# A helical minibinder against an invasion-associated locus B protein

The target was an invasion-associated locus B family protein from Hyphomicrobiales, possibly just one domain of it. Every structure and every change in binding described here was computed, and none was checked by measurement.

Target sequence: MSHIDRYIIAFFVFLFVMSTAYADNHDNKPSWDKICETKDVNTICQISFGQNMDYGDQTVWYSRVGVVELNGEQKKLFIHAPLGVKIQSGVLYQIDDNQTNSMPYNACYNVQGCQGLLEIDDTVIQQLKDGNVIKMRFISVNGKAIDASVSLMGFTKAYNK

Starting binder: SSAEEMLKAYFKMVQKIAREMIPIFEKAGDPSLDDAIERAKELLEAAENGDAEQTDRHSQKVRLRIMLVML

A model of the two together, with the target as the first chain:
């Protein structure tokens, strides 16, 4: 691994923390949003929804779910889990009543939490466009389920921006 | 309030990370990082201004810029 690759990985880790620390403040409502960046002939876009969640005991958790696309073709679903999840369990997700799927975590950091990343195809994109809700289940380190739901209202509008 | 204190801590953490990262990337002297450096400077300004929405958006943009460099 080159010297520059180590800097990029370390910085990516730190920026991941910043993104998950605060998605919204009191004055902003969470919504699906698209952000794109272009370099030369390559464009990468992220369509995502960040939220703070109440985990039953007044604990506020942050999570983000979304799609990353390279040049509109290489599509990946990502889920940033709240802190305190059991890494070996991964994250389960289900769009409406479609098949429940498992996504492994690909990166975890002590204070930032874990992220799953899964290659998807246009079938899953269409499920997100036609769907009403994406449900996620995380397993906490003590073995309890943490359930989250995100409305897909606004996904298609953000995706086609 | 605790929400106000959390927000202040968030802006301080973002500023600390951006201030540490920018000189590291500049020292590398790699032109492929120029856009990531520019986005990181925008991120630092947004956090210094206490703009939570722009701080979050610029954080995501820096992440995407780094992903583009890794292609």
């Amino acid at each position: 691994m080159s010297h520059i690759d180590r800097y990029i990985i370390a910085f990516f880790v730190f920026l991941f923390v910043m993104s998950t620390a605060y998605a919204d403040n009191h004055d902003n409502k969470p919504s699906w949003d698209k952000i794109c960046e272009t370099k030369d002939v390559n464009t990468i876009c992220q369509i995502s929804f960040g939220q703070n969640m109440d985990y039953g005991d007044q604990t506020v958790w942050y999570s983000r779910v979304g799609v990353v696309e390279l040049n509109g073709e290489q599509k990946k679903l990502f889920i940033h889990a709240p802190l305190g999840v059991k890494i070996q369990s991964g994250v389960l997700y289900q769009i409406d009543d479609n098949q429940t799927n498992s996504m492994p975590y690909n990166a975890c950091y002590n204070v930032q939490g874990c992220q799953g990343l899964l290659e998807i195809d246009d079938t899953v994109i269409q499920q997100l466009k036609d769907g009403n809700v994406i449900k996620m289940r995380f397993i906490s380190v003590n073995g309890k389920a943490i359930d989250a739901s995100v409305s897909l209202m606004g996904f298609t509008k953000a995706y086609n921006k | 309030s605790s929400a106000e204190e959390m927000l202040k801590a968030y802006f301080k953490m973002v500023q600390k990370i951006a201030r540490e990262m920018i000189p590291i990337f500049e020292k590398a002297g790699d032109p492929s990082l120029d856009d990531a450096i520019e986005r990181a400077k925008e991120l630092l300004e947004a956090a210094e201004n206490g703009d939570a929405e722009q701080t979050d958006r610029h954080s995501q943009k820096v992440r995407l810029r780094i992903m583009l460099v890794m292609l």

The starting design had 71 residues in three helices. Helix 1 lay along a largely hydrophobic target helix, meeting Y7, F11, F14, M18 and Y22. Helix 3 touched that helix too and reached across the target's strands, packing against I35 and I44 and forming salt bridges with D33, E37 and R64. Helix 2 contributed less.

## 1. Positions 30 and 60

The first step changed D to Q at position 30, in a loop that grazed target I4, and Q to M at position 60, which packed against target I35 and hydrogen-bonded to Q46. The pair was predicted to impair binding and yielded no reliable pose. Methionine cannot replace that hydrogen bond well, though either edit could have been responsible.

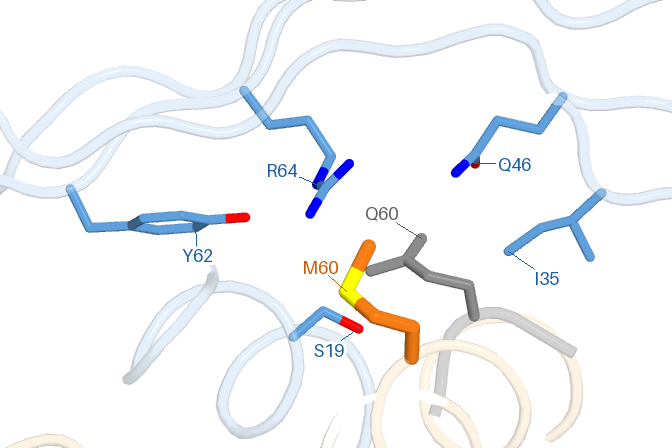
Q to M at position 60, overlaid on the earlier pose near target I35 and Q46, with the old side chain gray, the new one orange and target residues blue. In every panel, a dashed line is a polar contact in that particular model; the text counts only contacts that most of the models share.

## 2. Position 52

A to G at position 52 removed a helix 3 methyl group resting on target Y22 and N25. Computed binding went down, and the binder could not be placed with confidence. Glycine probably cost both packing and helix stability.

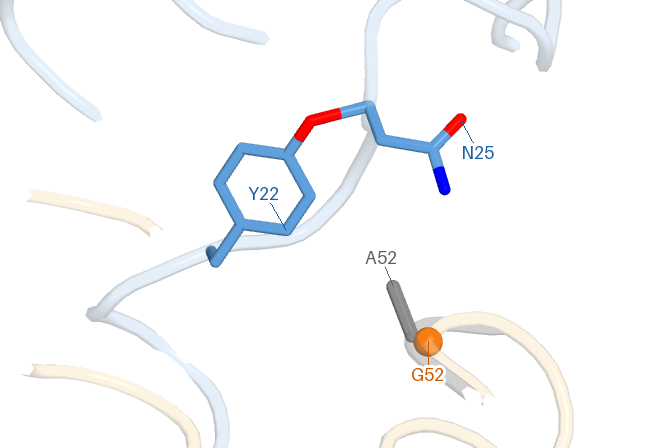
A to G at position 52, overlaid on the earlier pose beside target Y22 and N25.

## 3. Position 6

M to R at position 6 replaced a helix 1 residue that had no consistent contact with the target. The variant came out far ahead in the prediction and became the best design so far. The arginine found no lasting partner either, and binder I66 lost target F11, so the contacts did not explain the gain.

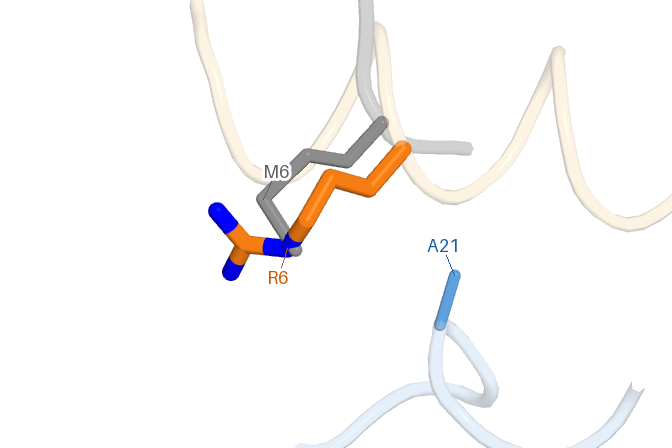
M to R at position 6, near target A21.

## 4. Position 32

In helix 2, S to D at position 32 altered a residue that just brushed target K39. Computed binding hardly moved, and the serine stayed. The aspartate packed against K39 and formed a salt bridge with it, perhaps only repaying the cost of taking both charges out of water.

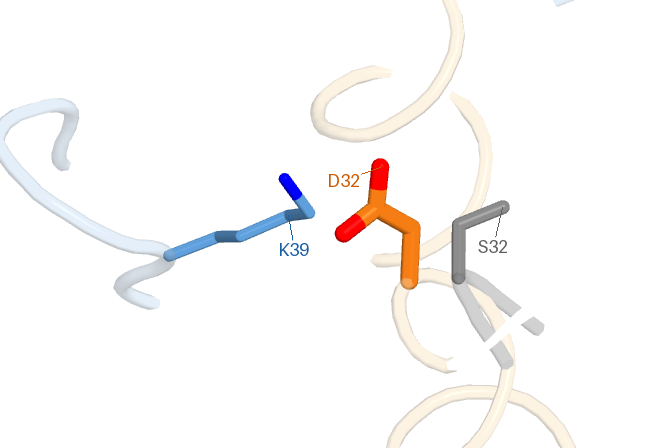
S to D at position 32, with target K39.

## 5. Position 24

I to A at position 24 shortened a helix 1 side chain that by then had no regular target contact. This was predicted to be harmless but no help, and was not kept. Alanine stayed clear of the target too, suggesting that little depended on this side chain.

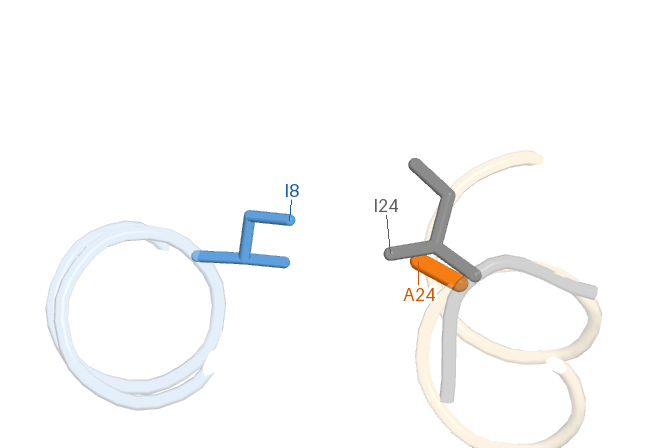
I to A at position 24 near target I8, with the old binder overlaid on the new pose.

## 6. Positions 13 and 71

This step combined M to L at position 13, which lightly touched target M18, with L to E at position 71, the terminal residue, which packed against target N42 and L70. The variant came out behind in the prediction. The pose shifted, binder L13 had no stable contact, and E71 retained only target L70. A charge may suit that leucine poorly, but the edits were not separated.

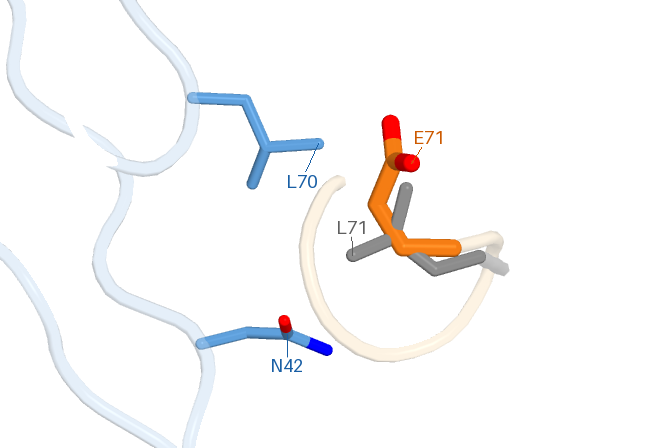
L to E at position 71, with target N42 and L70.

## 7. Positions 14 and 71

V to M at position 14, a helix 1 site then without a persistent partner, came with L to S at position 71, again replacing the leucine on target N42 and L70. Together they were predicted to be harmful. In a shifted pose, binder M14 reached target S19 while S71 lost its hold. New hydrogen bonds elsewhere, to target K39 and R64, apparently did not compensate.

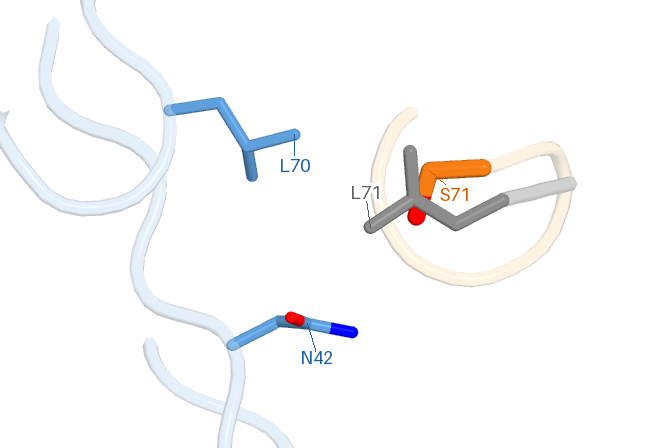
L to S at position 71, with target N42 and L70.

## 8. Position 53

E to N at position 53 neutralized a helix 3 residue that skimmed target Y22 and N28. The prediction was essentially level, so the glutamate remained. Asparagine only grazed N28, as might be expected at the rim of the interface.

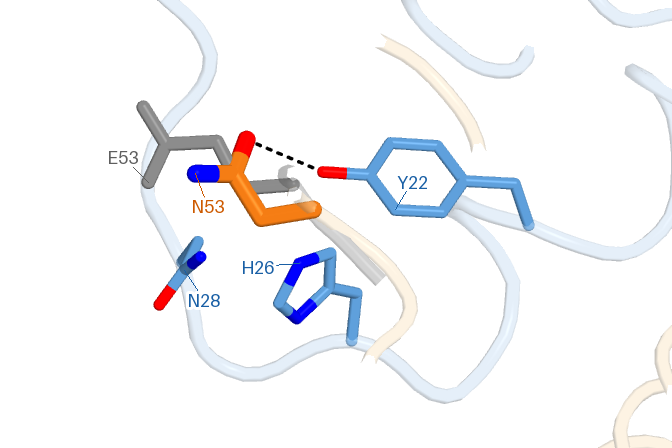
E to N at position 53, near target Y22, H26 and N28.

## 9. Positions 28 and 56

A to K at position 28, which had no settled target contact, accompanied D to A at position 56. That helix 3 aspartate packed against target Y22, hydrogen-bonded to Y62 and formed a salt bridge with R64. Computed binding fell sharply, and no dependable pose emerged. Losing the carboxylate was the likelier cause, although the lysine could not be excluded.

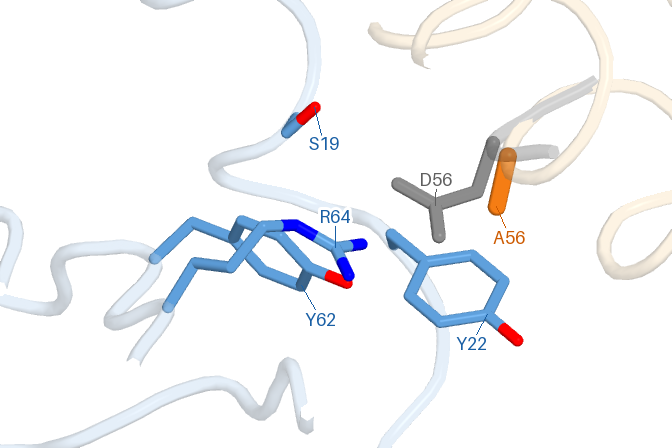
D to A at position 56, overlaid on the earlier pose among target Y22, Y62 and R64.

## 10. Position 57

R to Y at position 57 replaced a helix 3 arginine that paired with target D33 and lay against I35. The edit was predicted to impair binding. Tyrosine kept the packing but lost the salt bridge, while binder K61 gained one with target E37. The charge opposite D33 therefore seemed to matter.

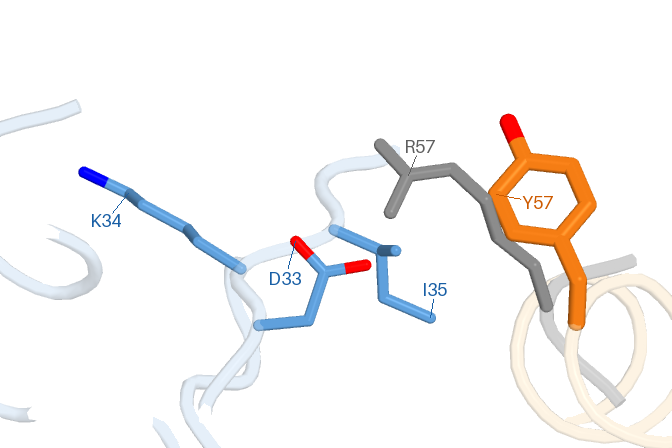
R to Y at position 57, with target D33 and I35.

## 11. Positions 6 and 25

Helix 1 received R to L at position 6 and F to I at position 25, neither of which then held the target consistently. This variant came out far behind in the prediction. Yet binder L6 now packed against target Y22, and binder I25 against target I8. The result fitted step 3 in favoring arginine over a hydrophobic residue at position 6, but the second edit clouded that inference.

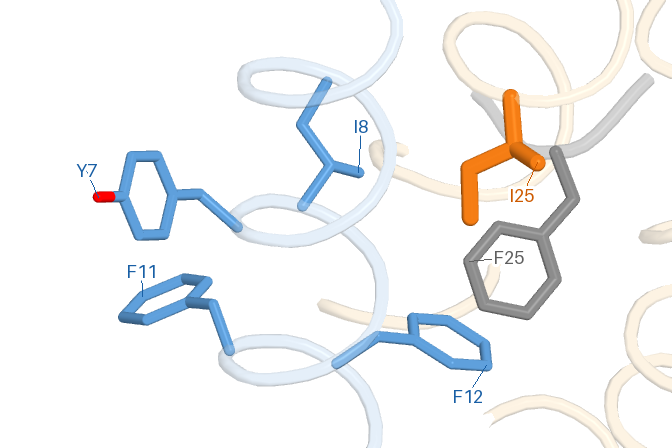
F to I at position 25, near target Y7, I8, F11 and F12.

## 12. Positions 63 and 67

Helix 3 took R to Q at position 63, which lacked a steady partner, and M to Q at position 67, which packed against target I44. Computed binding went up, and both edits were carried forward. The pose shifted, putting Q63 against target F16 and Q67 against target F12. Binder Q60 gained a hydrogen bond to target S48, while binder I66 and M70 met target F11 and I8. Better seating of the helix may explain the gain, which neither edit could claim alone.

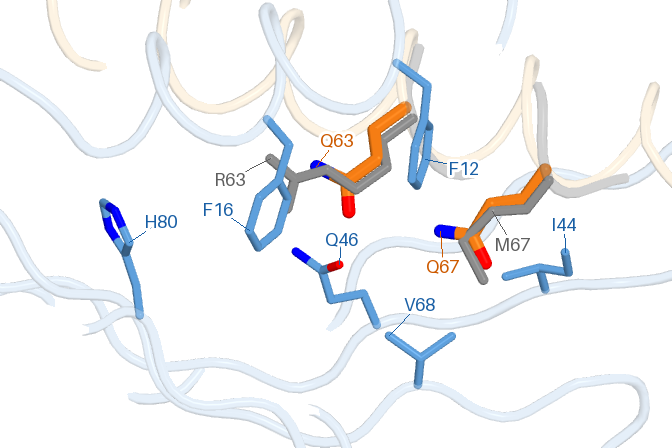
R to Q at position 63 and M to Q at position 67, near target F12, F16 and I44.

## 13. Position 67

Q to F at position 67 put an aromatic ring where glutamine had touched target F12. It was predicted to be harmful. The ring settled on target I44 and the pose moved, with helix 1 exchanging contacts on target F11 and F14 for others on I9, F16 and A23. The rigid bulk may have disturbed how the helices sat.

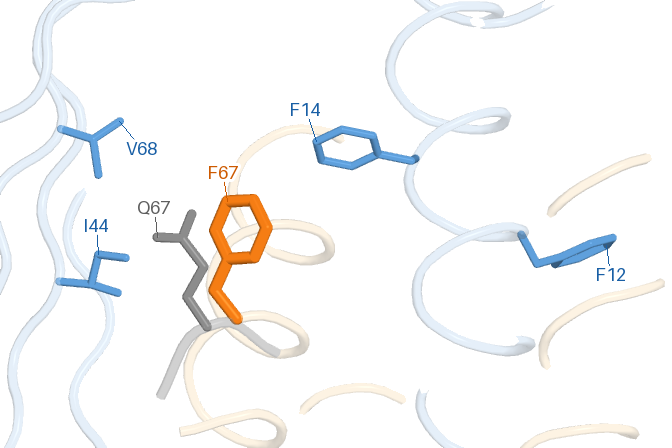
Q to F at position 67, near target F12, I44 and V68.

## 14. Position 68

L to A at position 68 trimmed a helix 3 leucine nestled among target E37, T38, K39, N42 and I44. The edit was predicted to impair binding severely, leaving no trustworthy pose. Alanine was presumably too small to fill this site on the strands.

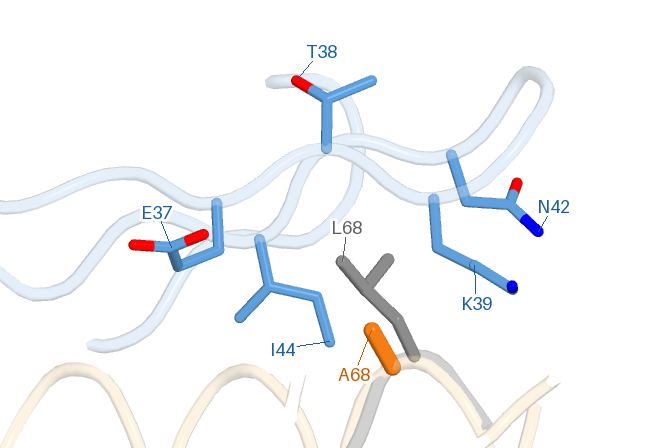
L to A at position 68, among target E37, T38, K39, N42 and I44.

## 15. Position 60

Q to L at position 60 replaced the glutamine that packed against target I35 and R64 and hydrogen-bonded to Q46 and S48. Computed binding went down. Leucine preserved the packing but not the hydrogen bonds, and binder contacts with target I4, I8 and F11 also disappeared. This single edit suggested that the amide mattered.

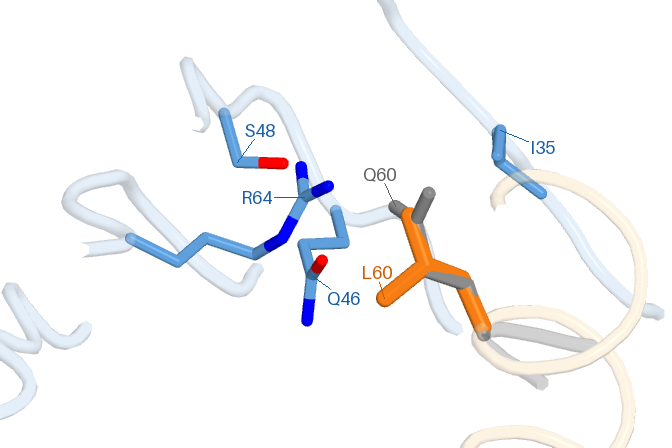
Q to L at position 60, with target I35, Q46, S48 and R64.

## 16. Positions 60 and 71

Q to H at position 60, the residue bonded to target Q46 and S48, was paired with L to V at position 71, which rested on target N42 and L70. The combination was predicted to be very harmful, and its placement was uncertain. Histidine may lack glutamine's reach and flexibility, though the shorter valine could also have contributed.

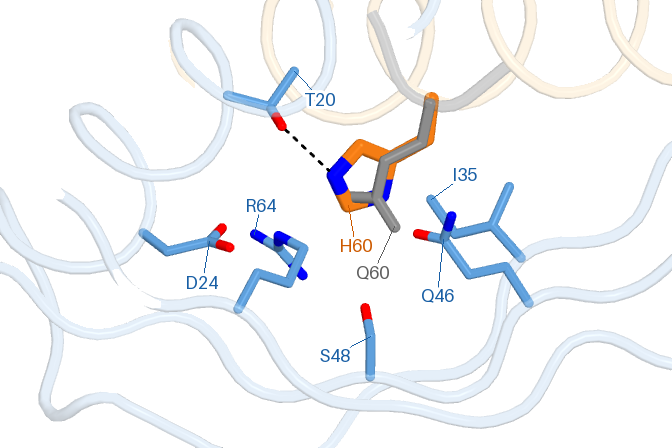
Q to H at position 60, near target I35, Q46, S48 and R64.

## 17. Position 65

R to Q at position 65 altered a helix 3 residue that packed against target E37, formed a salt bridge with it and hydrogen-bonded to the T38 backbone. The edit was predicted to improve binding and joined the best design so far. Glutamine kept the packing and backbone bond, and hydrogen-bonded to E37. As the pose shifted, binder S32 and V69 engaged target K39 and binder R39 packed against E37, while some contacts with the target helix lapsed. A shorter, neutral side chain may have allowed a closer fit near K39.

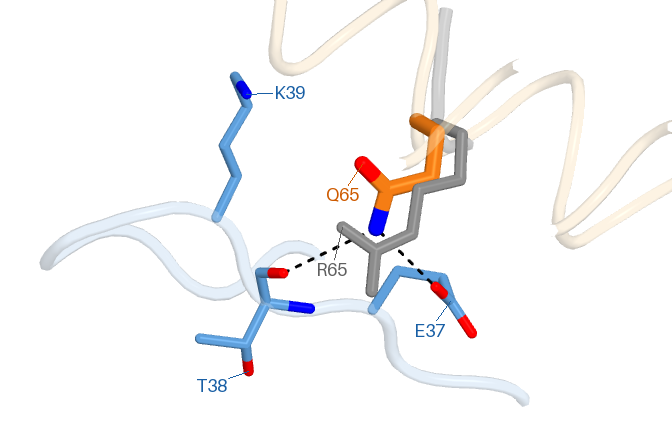
R to Q at position 65, with target E37, T38 and K39.

## 18. Position 68

L to Y at position 68 enlarged the residue seated among target E37, T38, K39, N42 and I44. Computed binding dropped steeply. Tyrosine hydrogen-bonded to N42 and reached target L70 but left E37, T38 and I44. The pose shifted, and binder Q65 lost its bond to the target backbone. Together with step 14, this suggested a site sized for leucine.

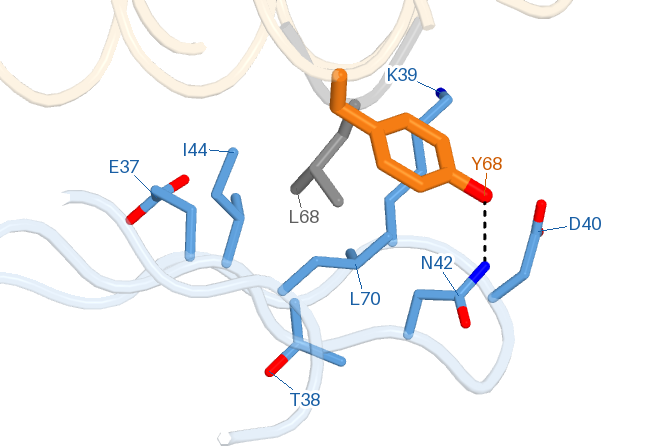
L to Y at position 68, among target E37, K39, N42, I44 and L70.

## 19. Position 3

A to Q at position 3 lengthened a helix 1 residue in faint contact with target D24. The variant came out about even in the prediction and was not adopted. Glutamine packed against and hydrogen-bonded to target D24 and H26, while binder Y10 lost target A21. Such peripheral bonds may gain little over bonds to water.

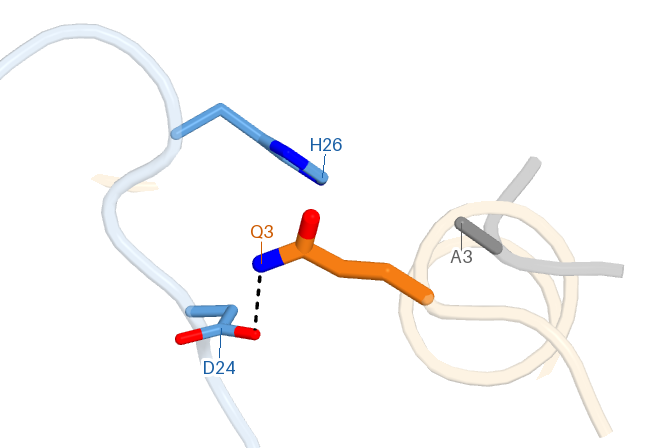
A to Q at position 3, with target D24 and H26.

## The final design

The best design overall came from step 17, carrying M to R at position 6, R to Q at positions 63 and 65, and M to Q at position 67.

Final binder: SSAEERLKAYFKMVQKIAREMIPIFEKAGDPSLDDAIERAKELLEAAENGDAEQTDRHSQKVQLQIQLVML

It came out far ahead of the start in the prediction, with a confidently modelled interface. Here binder R6 formed a salt bridge with target D24, a possible explanation for step 3, and binder Q63 and Q67 lay against target F11 and I44.

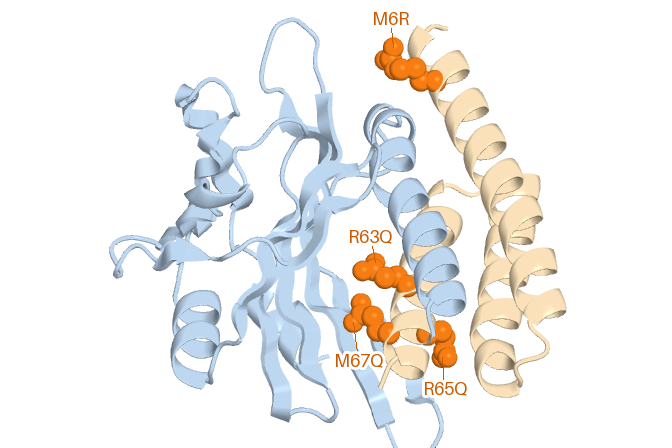
The final complex, with the target pale blue, the binder pale orange and side chains that differ from the start as orange spheres.

## What this target wants

The predictions favored a binder anchored on the target's strands through helix 3. They preferred leucine at position 68, glutamine at 60 to bond with target Q46 and S48, arginine at 57 opposite target D33, and neutral glutamine at 65 beside target E37. Alanine at 52 did better than glycine. On helix 1 they favored arginine at 6, while binder Y10, V14 and I17 covered the target's hydrophobic helix.

Evidence from paired edits, which is less certain, supported aspartate at 56 facing target R64, leucine at 71, and glutamines at 63 and 67.

The predictions argued against shrinking or enlarging position 68, removing the amide at 60, or placing an aromatic ring at 57 or 67. Extra polar contacts at the edges, from positions 3 and 32, brought no clear computed benefit.